# Fitting a minibinder to a Rhizobacter DUF4440 protein

The site on this DUF4440 domain-containing protein, from an unclassified Rhizobacter, poses a mixed chemical problem. Leucines and aromatic rings offer nonpolar surface to bury, but they lie among charged and polar groups that need either water or a partner. A 63-residue minibinder has to accommodate both.

Target sequence: MTPDAWNFPSADERQRIDAVLETYTSSVSAGDSQRFESQLLDLKIPFSGVWSELPASANLVTIQDYAGFRKSIFESGKQFKQRFSNIRIEQVGSVAQVSLDYETALKDAAFDGKGWKVLHLLKVDGRWKIASEFFTRYPR

Starting binder: DKELEYIKKYLEEKKAEYGVDEEMFNAFKSYYDEVISKGLVNDETTAELKAMAADIANEAIPQ

Structure prediction before any mutation:
């Protein structure tokens, strides 16, 4: 077997991190902010990104913490659905990095929005918590 | 300018697709029209319009 396992999760840790990611998308899709927030290390963590559907010369940057995400996802009056794919996880001890593709749409629409997220996770009191997110959204 | 035109078009497309906060969008469009019609495109007005546009996008477009 390859000896590259030092920065990758065990099967059990993979499952625990996958559960955080499942709760992320299921909470978004259910409009359940309390369940979503239970996975966060703190409510003032970064949720910043770039709207890359625009050309680079015209790019828009969102600099925000979770409160901005909460407003747009849970408090806008719109209902969404979200799914993740191509999930890659690296872990050393109580620190993990996750990258993934995401798709988000209005609940009754076809998936048509696509992007990439990077999450940093910290294990605190035996539980993985989301400590930051950066995102981009790009044309399909 | 071309940069601001791309941003306006993007927001109009997203308004049609997801809806937008009408007050935010109307404020953006009013200021955009003023800046363009009066030839006031510069670094400051561009930055202000981009900040308004980013807020509209963040509120309206699912991440």
């Amino acid at each position: 077997m390859t000896p590259d396992a030092w920065n990758f999760p065990s099967a059990d840790e993979r499952q625990r991190i996958d559960a955080v990611l499942e709760t992320y998308t299921s909470s978004v899709s259910a409009g359940d902010s309390q369940r979503f927030e239970s996975q966060l290390l703190d409510l003032k963590i970064p949720f910043s990104g770039v709207w890359s559907e625009l050309p680079a010369s015209a790019n828009l940057v969102t600099i925000q913490d979770y409160a901005g995400f909460r407003k747009s996802i849970f408090e806008s009056g719109k209902q969404f659905k979200q799914r993740f794919s191509n999930i890659r996880i690296e872990q050393v001890g109580s620190v993990a990095q996750v990258s993934l593709d995401y798709e988000t749409a209005l609940k009754d629409a076809a998936f048509d929005g696509k992007g990439w997220k990077v999450l940093h996770l910290l294990k605190v009191d035996g539980r993985w918590k989301i400590a930051s997110e950066f995102f981009t959204r790009y044309p399909r | 300018d071309k940069e601001l035109e791309y941003i306006k078009k993007y927001l109009e497309e997203k308004k049609a697709e997801y809806g937008v906060d009408e007050e935010m969008f109307n404020a953006f469009k009013s200021y955009y029209d003023e800046v363009i019609s009066k030839g006031l495109v510069n670094d400051e007005t561009t930055a202000e319009l981009k900040a308004m546009a980013a807020d509209i996008a963040n509120e309206a477009i699912p991440q």

The binder meets the target with helix 1, helix 3 and its C-terminal tail. Each variant is compared with the parent, meaning the best design so far. All structures and outcomes here are computed, and none has been confirmed by experiment.

## I7W and E17R

Grafting I7W and E17R onto the parent is predicted to loosen its grip on the target greatly. In helix 1, binder I7 rests against target L54, A58 and L60, while binder E17 lies near the like-charged target D112. Arginine could relieve that repulsion, and tryptophan may crowd the leucines, but the variant has no reliable pose and neither substitution can be singled out.

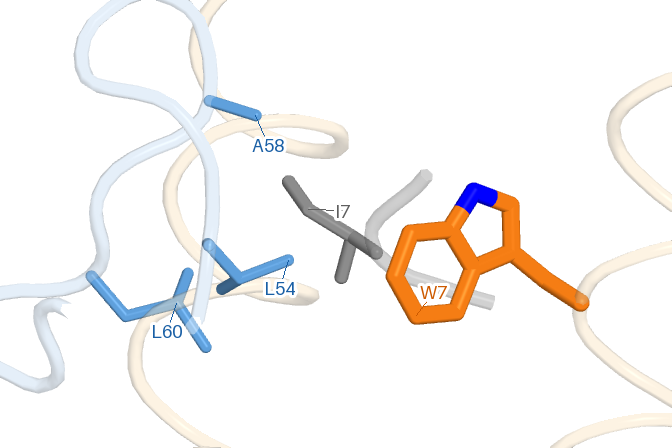
I7W overlaid on the parent's pose near target L54, A58 and L60, with the old side chain gray, the new one orange and target residues blue. Each close-up shows one of several predicted models, with close polar atoms joined by dashes; the discussion ignores those that don't recur across predictions.

## Y10L and I61V

The pair Y10L and I61V is predicted to be unfavorable for binding. Binder Y10, in helix 1, hydrogen-bonds to target E53 and lies against E53 and L54; leucine keeps only the packing with E53. In the tail, valine retains target W51 but loses R137. Both smaller side chains cover less of the target, so either could contribute.

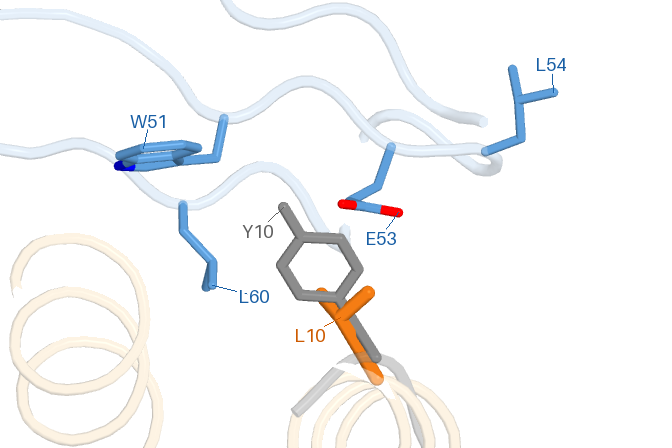
Y10L with target W51, E53, L54 and L60.

## A53S and E59K

The variant with A53S and E59K shows a computed loss in affinity. In helix 3, binder A53 touches target L60, while binder E59 only grazes target S72 and K78. A hydroxyl beside leucine or a positive charge near lysine could be costly, although the new pose is too uncertain to tell.

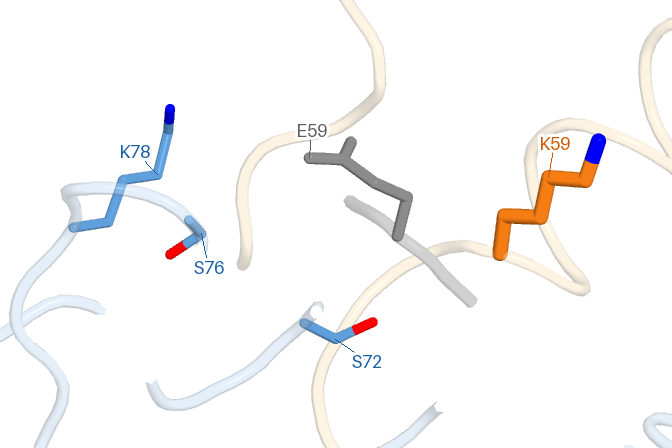
E59K with target S72, S76 and K78.

## I7V and Y10F

Here I7V and Y10F are examined, and predicted binding is essentially unaffected. Valine keeps only target L60. Phenylalanine gives up the hydrogen bond but touches target W51, E53, L54 and L60. The tyrosine hydroxyl therefore seems dispensable, though the two substitutions may offset each other. Neither is carried forward.

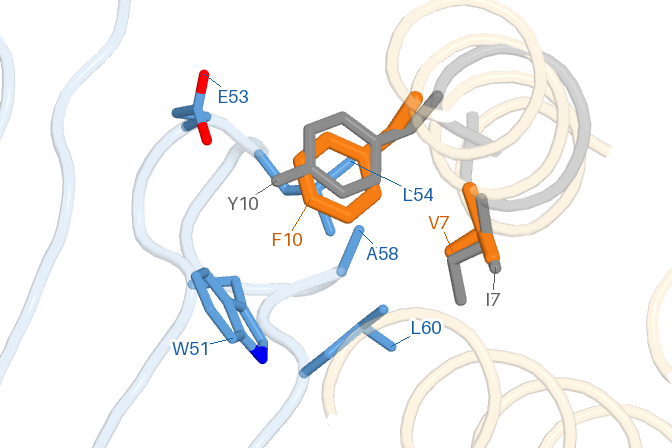
Y10F and I7V with target W51, E53, L54, A58 and L60.

## Y10I

Placing Y10I on the parent loosens its modelled grip. The ring that lay on target E53 and L54 is gone, and the variant cannot be placed with confidence. Together with the leucine and phenylalanine variants, this suggests that the position needs a flat aromatic face and that hydrophobicity alone is insufficient.

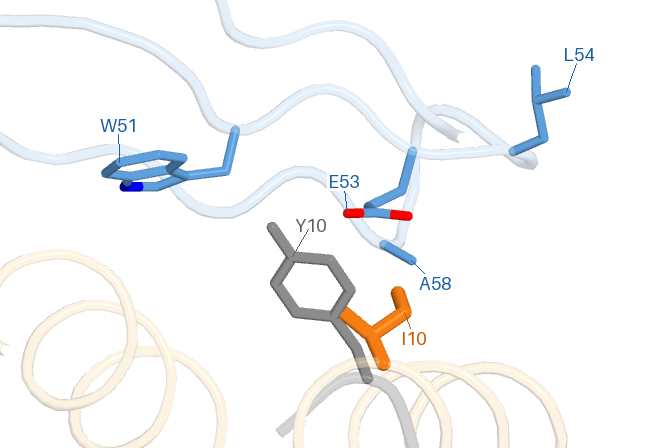
Y10I with target W51, E53, L54 and A58.

## K14Y

K14Y is computed to be unfavorable for binding. Binder K14, in helix 1, forms a salt bridge with target E53 while sitting near the positive target R137. Tyrosine removes the charge behind both interactions. No dependable pose emerges, but the attraction plausibly outweighs the repulsion.

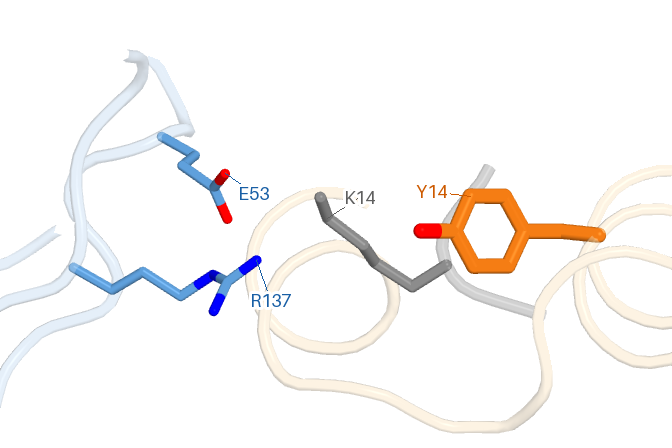
K14Y overlaid on the parent's pose, with target E53 and R137.

## A57E and E59Q

The variant with A57E and E59Q shows a large predicted loss in affinity. Binder A57, in helix 3, sits against target W51, whereas binder E59 is peripheral. Forcing a carboxylate against the indole is the likelier problem, since burying a charge strips away its water. That remains an inference, as the substitutions come together and their contacts are unresolved.

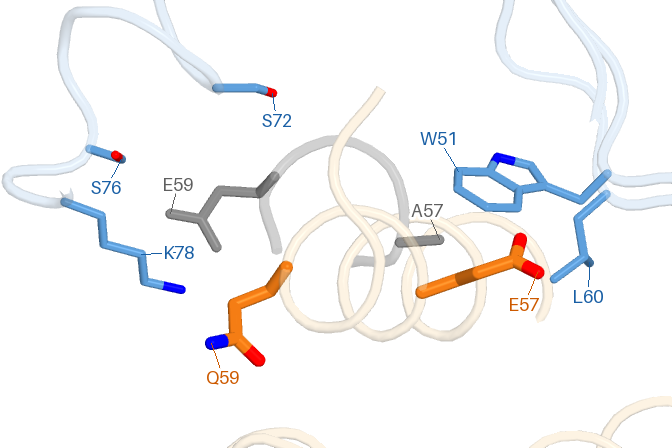
A57E and E59Q with target W51, L60, S72, S76 and K78.

## Q63K

With Q63K, modelled binding is about the same. The binder's last residue still touches target F69 and F135 and keeps its backbone hydrogen bonds to target Q82 and K117. Lysine also reaches target W51 and I73 and hydrogen-bonds to S72. Extra contacts need not bring a gain, and the parent keeps glutamine.

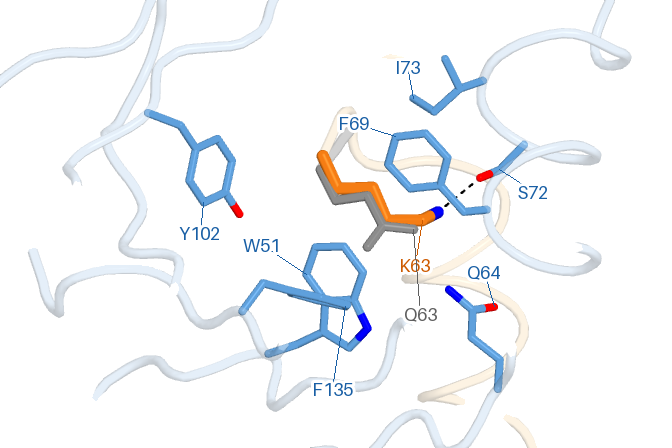
Q63K with target W51, F69, S72, I73 and F135.

## K14D and A60P

Adding K14D and A60P to the parent is expected to weaken its grip severely. Aspartate puts a negative charge where lysine paired with target E53. Proline may distort the end of helix 3, where binder A60 makes a backbone hydrogen bond to target K78. Either could be responsible, and there is no trustworthy pose to inspect.

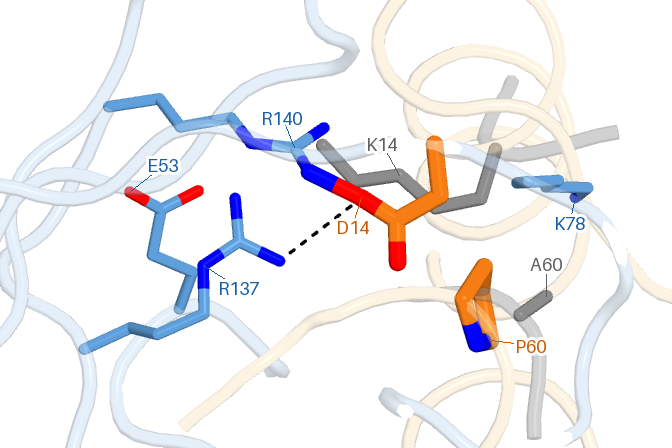
K14D and A60P with target E53, K78, R137 and R140.

## E59R

E59R is predicted to be roughly neutral for binding. Where glutamate hardly reaches the target, arginine lies against target K71, so repulsion between like charges may cancel the added packing. Binder K50 also loses its hydrogen bond to the backbone of target N59. The parent stays as it is.

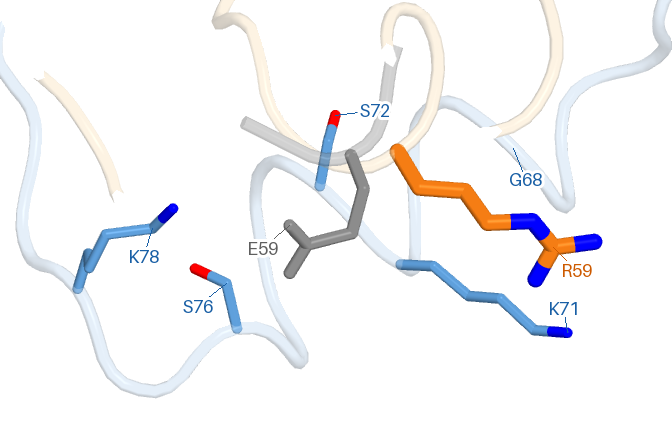
E59R with target G68, K71, S72, S76 and K78.

## P62H

Variant P62H gives a loss in computed affinity. In the tail, binder P62 nestles against target F80 and T104 and makes a backbone hydrogen bond to target R137. Histidine leaves the binding mode uncertain. Proline's compact, rigid ring probably both fits this surface and steadies the tail.

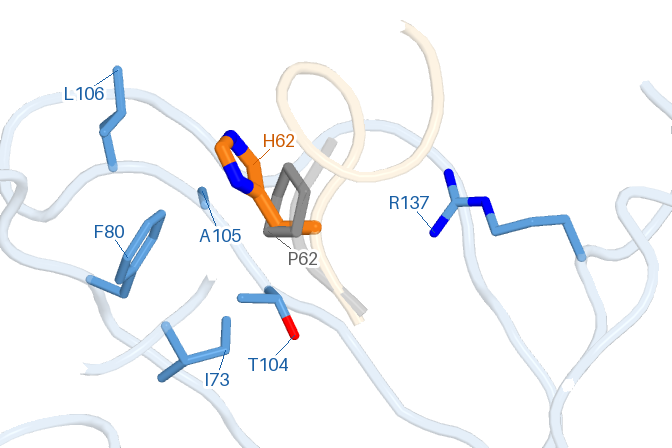
P62H with target F80, T104, L106 and R137.

## Y18N

Here the substitution is Y18N, and predicted binding is sharply diminished. At the end of helix 1, binder Y18 touches target L106, hydrogen-bonds to target D112 and R137, and makes a backbone hydrogen bond to target K78. Asparagine is presumably too short to span these partners, although its own contacts cannot be assigned.

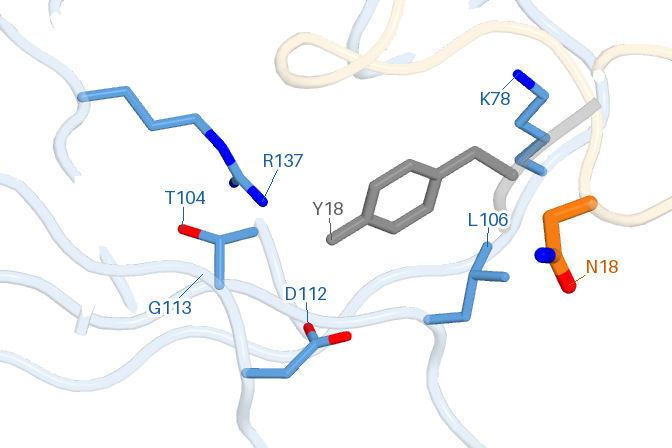
Y18N overlaid on the parent's pose, with target K78, L106, D112 and R137.

## E3P

Grafting E3P onto the parent improves its predicted grip. Binder E3 touches target A58, and proline adds target S57. Binder K50 also gains contact with target A58 but loses its hydrogen bond to the backbone of target N59. Proline is often tolerated in a helix's first turn, and here it may stiffen the start of helix 1 while adding nonpolar contact. This variant becomes the parent.

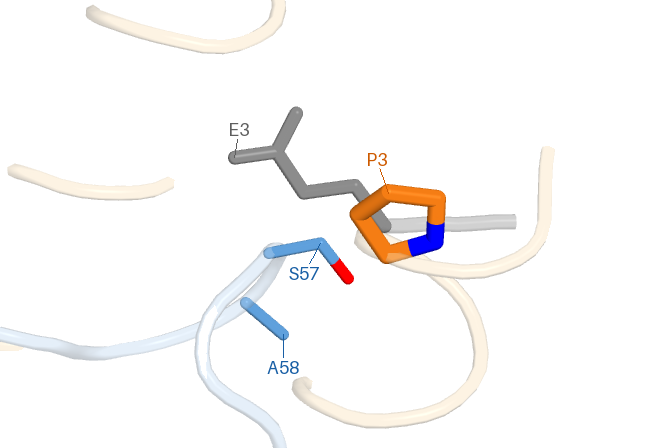
E3P with target S57 and A58.

## D1S

D1S is favorable for modelled binding. Neither aspartate nor serine makes a lasting target contact at the binder's N-terminus, so the contacts do not explain the gain. D1S is carried forward with E3P.

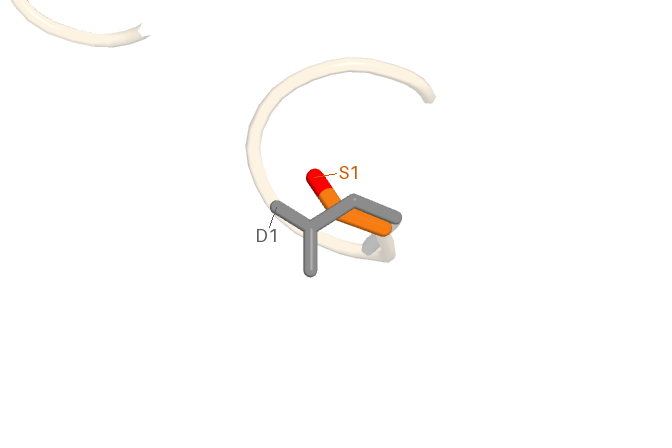
D1S, with no target residue close enough to be drawn.

## A57L

Variant A57L shows a drop in predicted affinity. Leucine touches target W51 as alanine does, but other contacts disappear: binder Y10 with target L60, binder Y18 with target L106, and binder N58 with target W51. A new salt bridge from binder E13 to target R140 apparently fails to compensate. As with the glutamate variant, the result suggests little room at this position, and alanine stays.

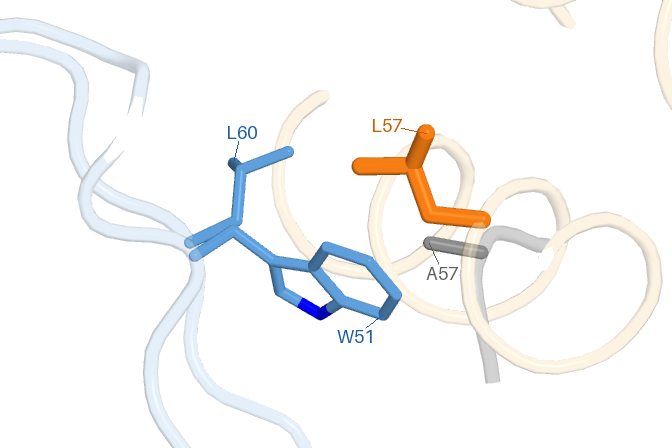
A57L with target W51 and L60.

## E17I and I36M

Here E17I and I36M are examined, and predicted binding is greatly enhanced. Isoleucine rests against target D112, removing a repulsion between carboxylates. Target D112 also gains a salt bridge with binder K14 and packing with binder Y18, while target R137 loses its contacts with binder Y18 and I61.

Binder position 36, in helix 2, has no steady target contact before or after. The contacts thus point toward E17I, but no variant isolates it. The earlier E17R also removed the negative charge, yet its pairing with I7W prevents a clean comparison. Both E17I and I36M are kept.

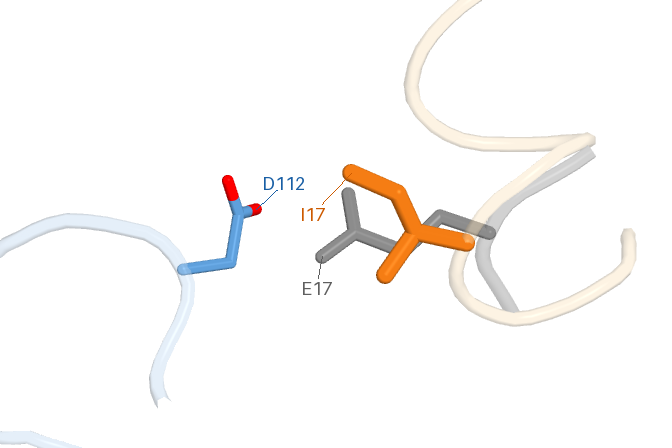
E17I with target D112.

## What this target wants from a binder

The best design carries D1S, E3P, E17I and I36M. It has a confidently modelled interface and is predicted to bind far better than the starting design.

Final binder: SKPLEYIKKYLEEKKAIYGVDEEMFNAFKSYYDEVMSKGLVNDETTAELKAMAADIANEAIPQ

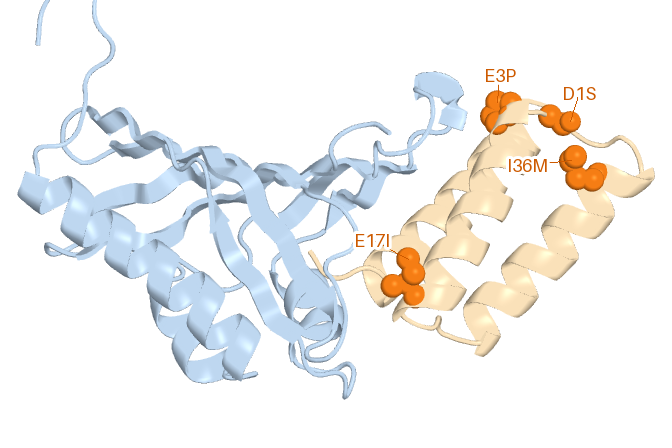
The whole final complex, with the target pale blue, the binder pale orange and the side chains that differ from the start shown as orange spheres.

Along binder helix 1, the predictions favor proline at 3, an aliphatic residue at 7 and an aromatic ring at 10, facing the target stretch from E53 to L60. They also favor lysine at 14, paired with target E53 and D112, and tyrosine at 18 against target L106 and D112. A nonpolar residue at binder position 17 probably helps, and serine is preferred to aspartate at 1 for reasons that remain unclear.

In helix 3 and the tail, the predictions favor a small side chain at binder position 57 against target W51, probably alanine at 53 against target L60, and proline at 62 against target F80 and T104. Binder positions 59 and 63 tolerate arginine and lysine, respectively, without benefit.

On the binder, the predictions argue against losing the rings at 10 and 18, removing the positive charge at 14, or adding bulk at 57 and 62. More tentatively, they disfavor a large aromatic residue at 7 and an acidic one beside target D112.